The target was a HEPN domain-containing protein from the Terrabacteria group.

Target sequence: MALPPEEVVTTAVCFHCQQFVEKALKAFLVFHSADFPRTHNLEYLKELCARIDADFTSLDVEPLELYAVEIRYPGDYPIPMVEEAAECLKITEVIREFIEQKLGVSFESV

Starting nanobody, numbered sequentially along the chain: QVQLVESGGGLVQVGGSLRLSCVVSGSISISSYLGWYRQAPGKRREMVADISSDGTALYAGSVKGRFTISRDNAKKTSYLQMNNVKPEDTGVYYCRLLGLRSYWGQGTQVTVSS

The predicted pose of the binder on its target:
Amino acid sequence: MALPPEEVVTTAVCFHCQQFVEKALKAFLVFHSADFPRTHNLEYLKELCARIDADFTSLDVEPLELYAVEIRYPGDYPIPMVEEAAECLKITEVIREFIEQKLGVSFESV
Amino acid sequence: QVQLVESGGGLVQVGGSLRLSCVVSGSISISSYLGWYRQAPGKRREMVADISSDGTALYAGSVKGRFTISRDNAKKTSYLQMNNVKPEDTGVYYCRLLGLRSYWGQGTQVTVSS
């Protein structure tokens, strides 16, 4: 019940997790009036955030890097298993609450 | 830096009980998951249970109803209560903290004997 059993659902979960974290990092940069290029590279966005707040140095976004928006081609990456999708959700929840704390806001309506 | 120390492993008879503890030293993010994984010789490490900072627990099907995970946020400690243990529960049990990144303990051996 907690996790979807099908490959389409697992792919969508991981994709949305990556999208959410990308937007949350960009929101932090916008909050601090920082410029950034149009990119889906989470590590780069994290590094920009870390220049403003060193606590971001500890943030590990690597597990989400494979699920960028452009990955829709056959054979570009393995289809995530249910366990991998559950992992993506947990990572995303931790990052969401970390960034919410930094900004003094809630992303729940998103 | 963050360190995780497991304790409570050892020998337990089939049908018996054992309680594992994991103490986290260092800083923990407000949101985090404390978990237990296990690995038997020649097998992949598998998730046993984890628990969110607000107390929501998730269990592997093979242990549901027999094991209970809990955490004490003030003590930075997670507990795995293992009841009605079976031979297939034998293995090295690893504590995991999923915070801003993943941290692992060194593991504690649990051996179920008949």

All structures and binding changes described here came from computer predictions, and none was measured at the bench.

The first variant, G99P in the binder's CDR3, was predicted to weaken binding. G99 had only grazed target V94, but its neighbors did more: binder L98 rested against target K90 and I91, and binder L100 against target S58, L59 and F98. With proline, the complex could not be modeled reliably. Proline restricts the backbone and has no amide hydrogen, so it may have distorted the loop that presented both leucines. The starting sequence remained the working design.

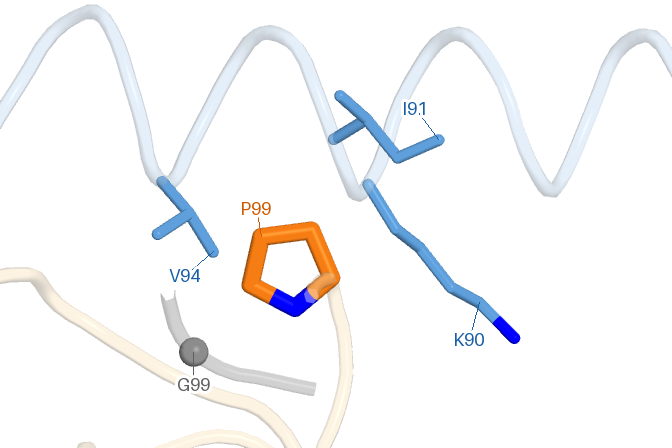
G99P laid onto the earlier pose near target K90, I91 and V94, with the old side chain in gray, the new one in orange and target residues in blue. In every panel, a dashed line is a polar contact in that particular model; the text goes by what most predictions agree on, which may be fewer bonds.

Next came Y33E with G99L, and the predicted hold on the target was looser. Binder Y33, in CDR1, had lain against target K90 and V94 and formed a hydrogen bond with target E93. Glutamate removed the ring and would have brought a negative charge near E93, while leucine added bulk to CDR3. No dependable binding arrangement emerged, and neither replacement could be blamed alone.

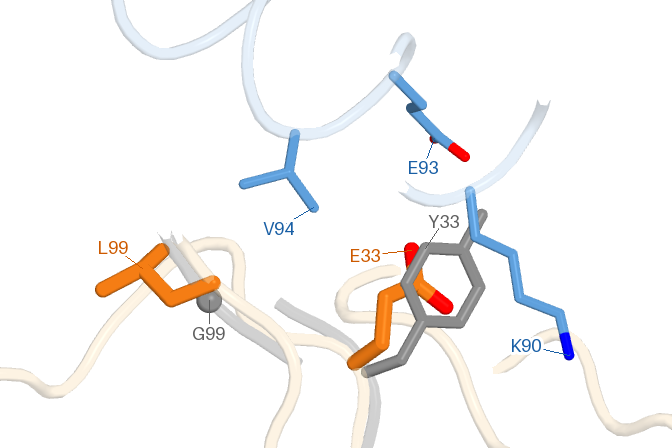
Y33E and G99L laid onto the earlier pose, with target K90, E93 and V94.

Modeling suggested that Y33L with L100F loosened binding relative to the working design. Leucine kept binder position 33 hydrophobic but offered neither a flat ring nor a hydroxyl. Binder L100 had combined its side-chain packing with a backbone-to-backbone hydrogen bond to target D60, and a larger phenylalanine might have disturbed both. The variant's placement was too uncertain to show which replacement mattered.

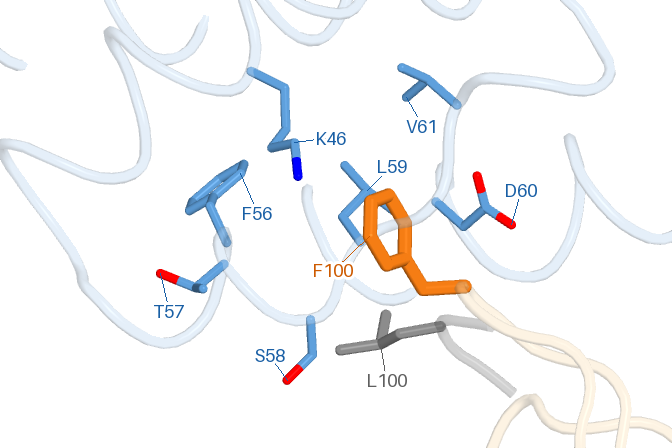
L100F laid onto the earlier pose, beside the target stretch from F56 to V61 and target K46.

S31H, in CDR1, was placed below the working design in predicted binding. The binder's serine had sat against target E97 and made a hydrogen bond to it. Histidine can also donate a hydrogen bond, but its rigid ring holds the donor farther from the backbone, and that geometry may have been a poor match. Without a trustworthy model of the complex, the cause stayed uncertain.

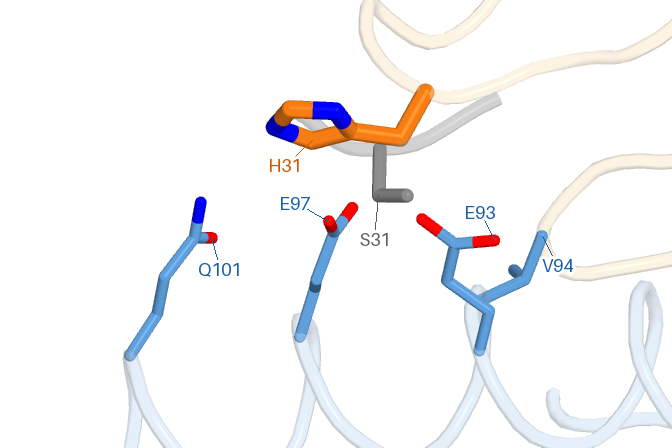
S31H with target E93, V94, E97 and Q101.

Against the working design, R101H in CDR3 was predicted to be weaker. Binder R101 had only brushed target S58 and D60, and the histidine variant found no convincing position on the target. Such light contacts did not explain the result well, although losing a positive charge near D60 could have contributed.

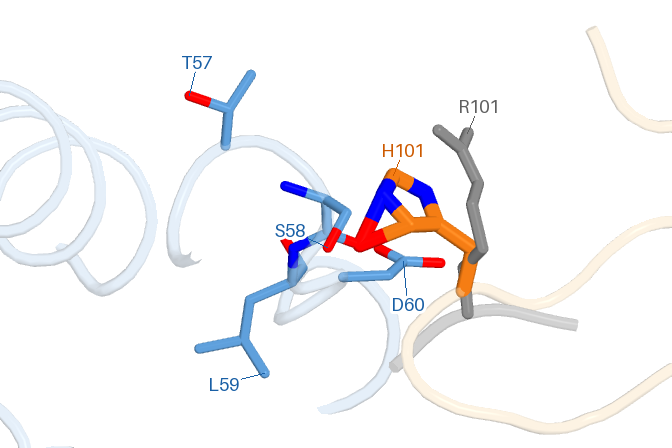
R101H beside target T57, S58, L59 and D60.

The prediction for L98D was that it weakened binding. Binder L98 had packed against target I91 and K90, a lysine whose long hydrocarbon stem can serve as a hydrophobic surface. The aspartate variant could not be placed with any certainty. A short, charged side chain would probably have covered that surface poorly, and it might also have been repelled by target E87, which formed a salt bridge with binder R96.

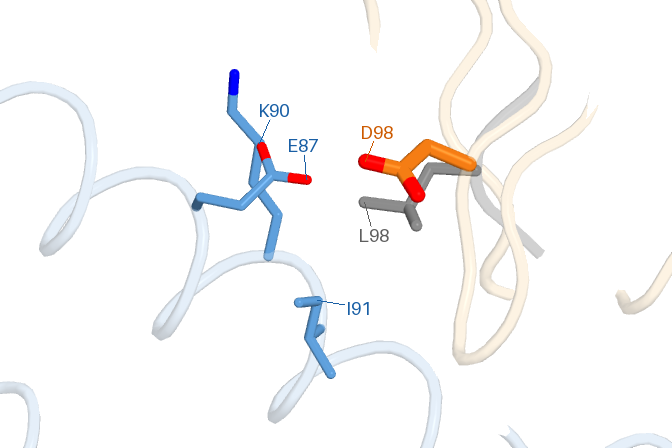
L98D laid onto the earlier pose, with target E87, K90 and I91.

Pairing S32T with G99E gave a looser predicted hold. Both original binder residues, one in CDR1 and one in CDR3, had been at the fringe of target V94. Enlarging both at once might have crowded that spot, but there was no reliable complex in which to check this or to separate their effects.

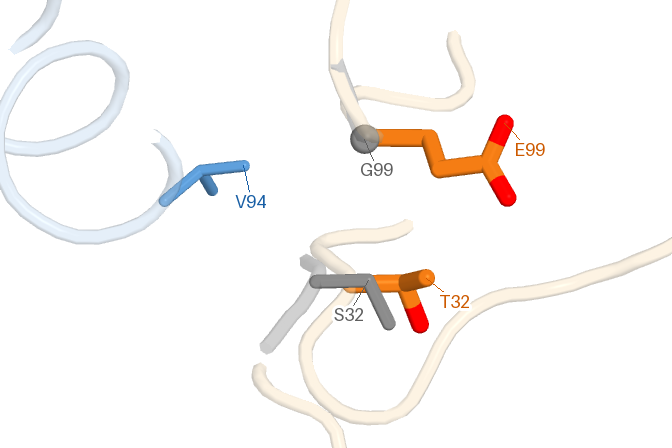
S32T and G99E near target V94.

The computation suggested that L58I with L98H loosened binding. Binder L58, in CDR2, had made only glancing contact with target K90, whereas binder L98 had been well seated on K90 and I91. The new contacts could not be established. After the aspartate result, a second polar residue at position 98 was the likelier cause, though the isoleucine could not be cleared. None of the replacements so far had been carried forward.

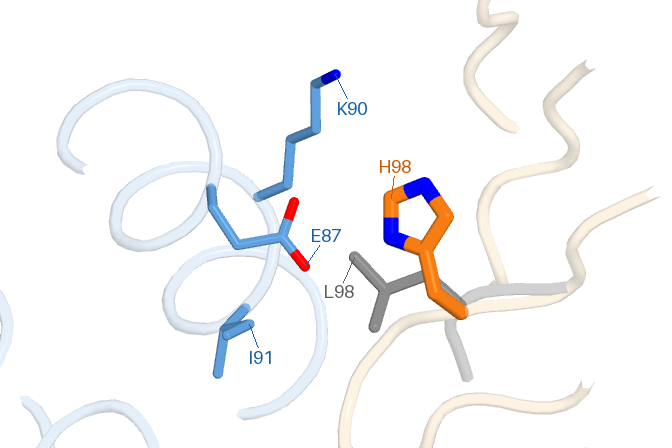
L98H laid onto the earlier pose, with target E87, K90 and I91.

S31L came out above the working design in predicted binding. The binder gave up the serine's hydrogen bond to target E97, and the leucine settled against target E93 and V94. Covering the valine and the hydrocarbon portion of the glutamate apparently outweighed the lost bond, which is plausible because an exposed hydrogen bond must compete with water. This variant became the working design.

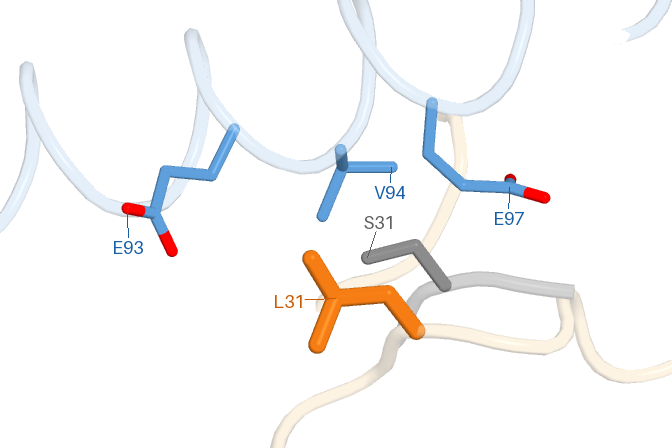
S31L with target E93, V94 and E97.

Compared with this new working design, Y33V was predicted to be far weaker. Binder Y33 had still been lying across target K90 and V94, and with valine no credible complex was obtained. Here position 33 changed alone, so the loss could be assigned to it. Valine was probably too short to span the surface that the ring had covered, and the tyrosine was retained.

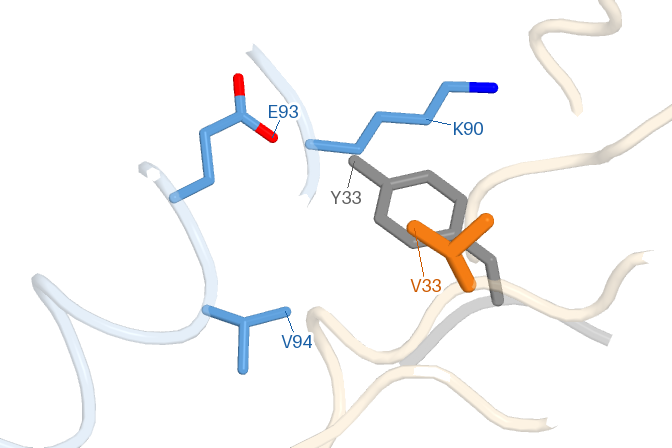
Y33V with target K90, E93 and V94.

L31W was expected to leave binding about the same. The binder's leucine had packed on target E93 and V94, whereas tryptophan made no consistent contact, and binder R101 also lost its packing against target D60. The contacts did not explain why these losses cost so little. The result did show that a large side chain was tolerated at position 31, so size alone could not account for the earlier histidine outcome. Leucine stayed in the working design.

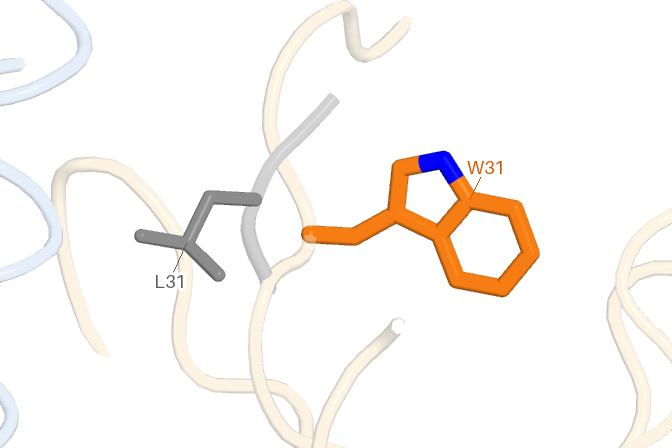
L31W with the old binder laid onto the new pose, where no target residue is close enough to be drawn.

With I30S, in CDR1, the predicted hold became tighter. In the working design, binder I30 had leaned on target E97. Serine instead formed hydrogen bonds with both E97 and target Q101, and binder R101 gained a hydrogen bond to the backbone of target S58. A small hydroxyl-bearing residue seemed to suit this polar part of the target helix better than a hydrophobic one. I30S joined S31L in the working design.

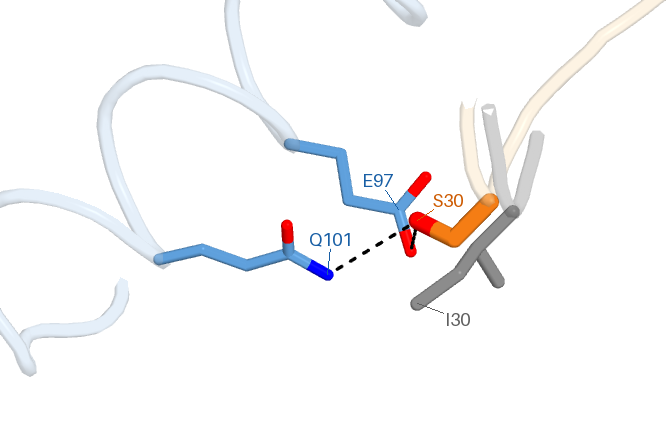
I30S with target E97 and Q101.

The modeled complex suggested that L58E tightened binding. Where the binder's leucine had scarcely reached target K90, glutamate made a salt bridge with it. That lysine already paired with binder D50, so it now had two acidic partners for its charged tip, while binder Y33 and L98 packed against it. The gain probably came from turning a marginal contact into a complementary charge pair, and L58E was carried forward.

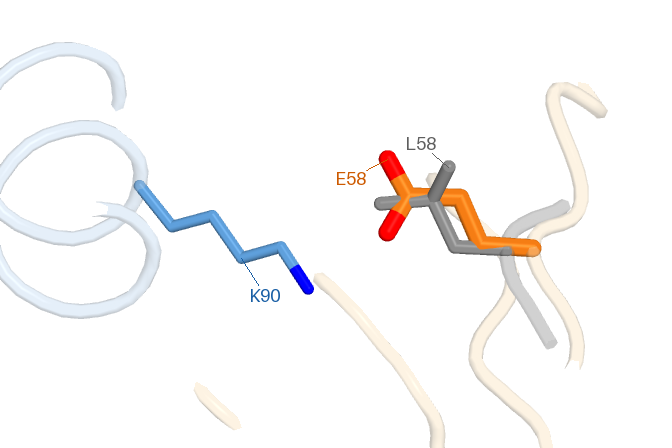
L58E with target K90.

Together, S53T and G99D were placed above the working design in predicted binding. Binder position 53, in CDR2, had no lasting target contact as either serine or threonine, and D99 merely skimmed target V94, as glycine had. Binder L31 even lost a backbone hydrogen bond to target E97. These contacts did not account for the gain, and neither replacement could be credited separately. Both entered the working design, which showed that position 99 did not have to be glycine.

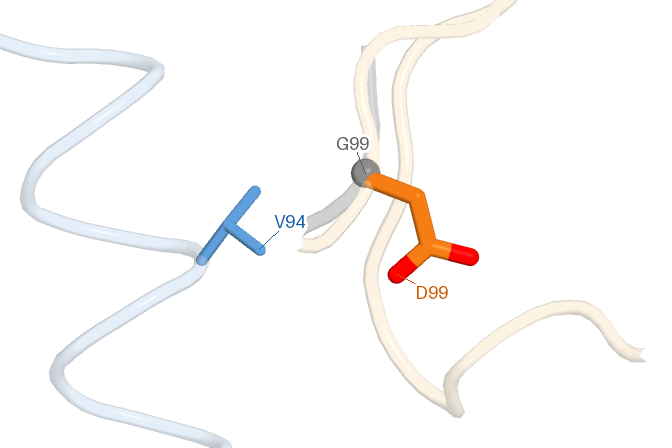
G99D near target V94.

Y33I, set against the working design, was predicted to be much weaker. The binder's tyrosine had again been packing on target K90 and V94, and the isoleucine variant had no well-defined position on the target. As with valine, hydrophobicity alone seemed insufficient, and the reach and flat face of the ring were probably what mattered. The replacement was dropped.

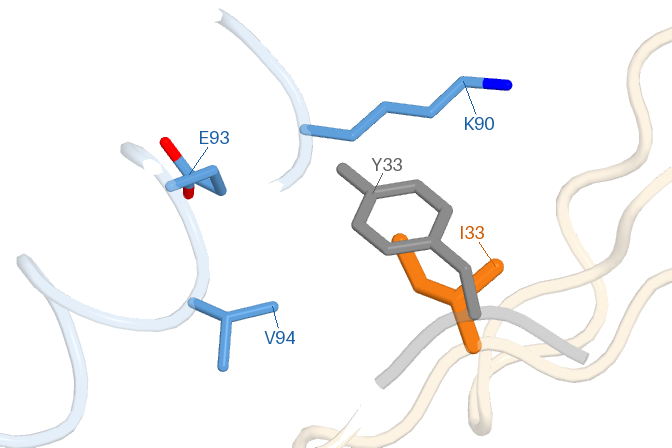
Y33I with target K90, E93 and V94.

D99K with L100I was predicted to weaken binding. Locally, little changed: binder K99 remained at the edge of target V94, and binder I100 kept both the packing on target S58, L59 and F98 and the backbone hydrogen bond with target D60. In CDR1, however, binder S30 lost its hydrogen bonds to target E97 and Q101, while binder L31 regained its backbone bond to E97. The charge reversal or the altered branching may have shifted the binder enough to cost those serine bonds. The pair was not kept.

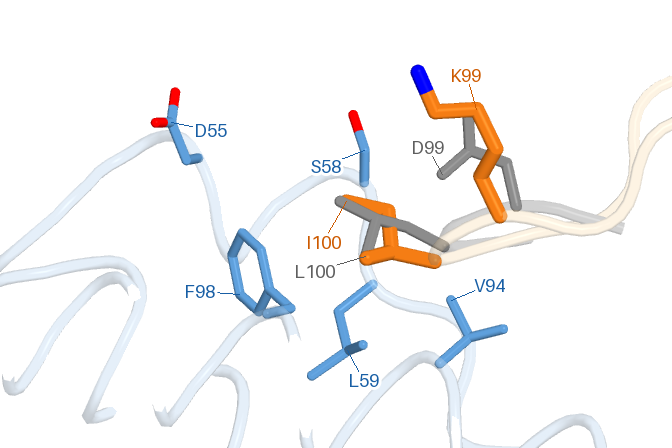
D99K and L100I with target D55, S58, L59, V94 and F98.

Combining S32N with D54G left the predicted hold neither appreciably tighter nor looser. Binder N32 made the same faint contact with target V94 as the serine had, and position 54 in CDR2 did not steadily engage the target before or after. That fitted two positions lying outside the main contact surface, and the working design was unchanged.

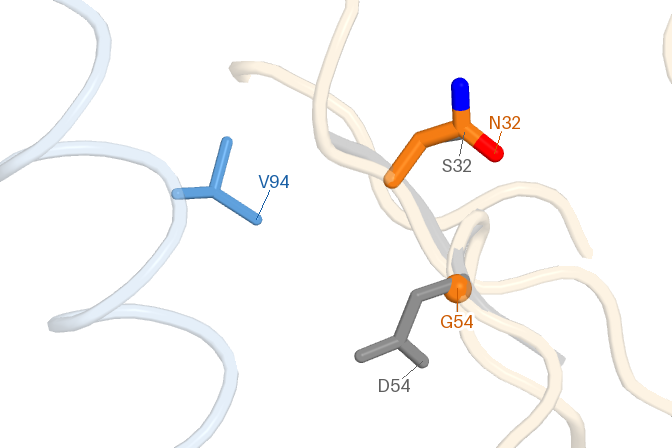
S32N and D54G, with target V94.

The best design overall was therefore the one carrying I30S, S31L, S53T, L58E and G99D. Its predicted binding was far better than that of the starting nanobody, and its interface was modeled with confidence.

Final sequence: QVQLVESGGGLVQVGGSLRLSCVVSGSISSLSYLGWYRQAPGKRREMVADISTDGTAEYAGSVKGRFTISRDNAKKTSYLQMNNVKPEDTGVYYCRLLDLRSYWGQGTQVTVSS

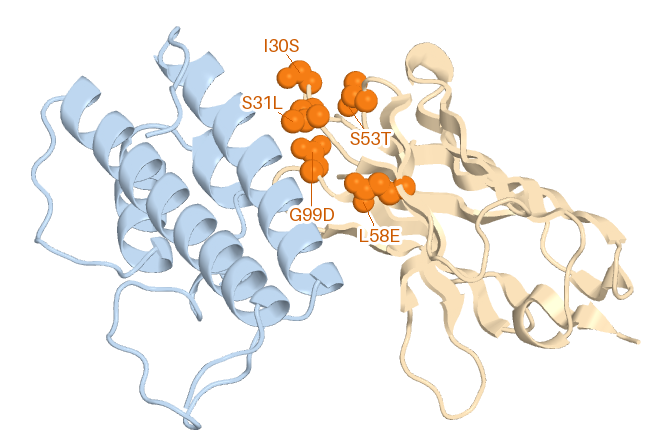
The whole final complex, with the target in pale blue, the binder in pale orange and the side chains that differ from the start as orange spheres.

Taken together, the predictions favored a binder that covered the target's helical face from E87 to Q101 with hydrophobic packing bordered by matched polar groups. For packing, they favored tyrosine at binder position 33 over target K90 and V94, leucine at 98 against target K90 and I91, and leucine at 31 along target E93, V94 and E97, although tryptophan at 31 did about as well. Binder L100 extended the interface onto target S58, L59 and F98 and linked its backbone to target D60. For polar contacts, they favored serine at binder position 30 facing target E97 and Q101, acidic residues at 50 and 58 around target K90, and arginine at 96 opposite target E87, though D50 and R96 were never varied.

The clearest thing to avoid was trading binder Y33 for a smaller aliphatic residue. The predictions also disfavored aspartate at 98, proline at 99 and histidine at 31 or 101. Histidine at 98, phenylalanine or isoleucine at 100, and leucine, glutamate or lysine at 99 appeared only in pairs with weaker predicted binding, so they earned caution but no individual verdict.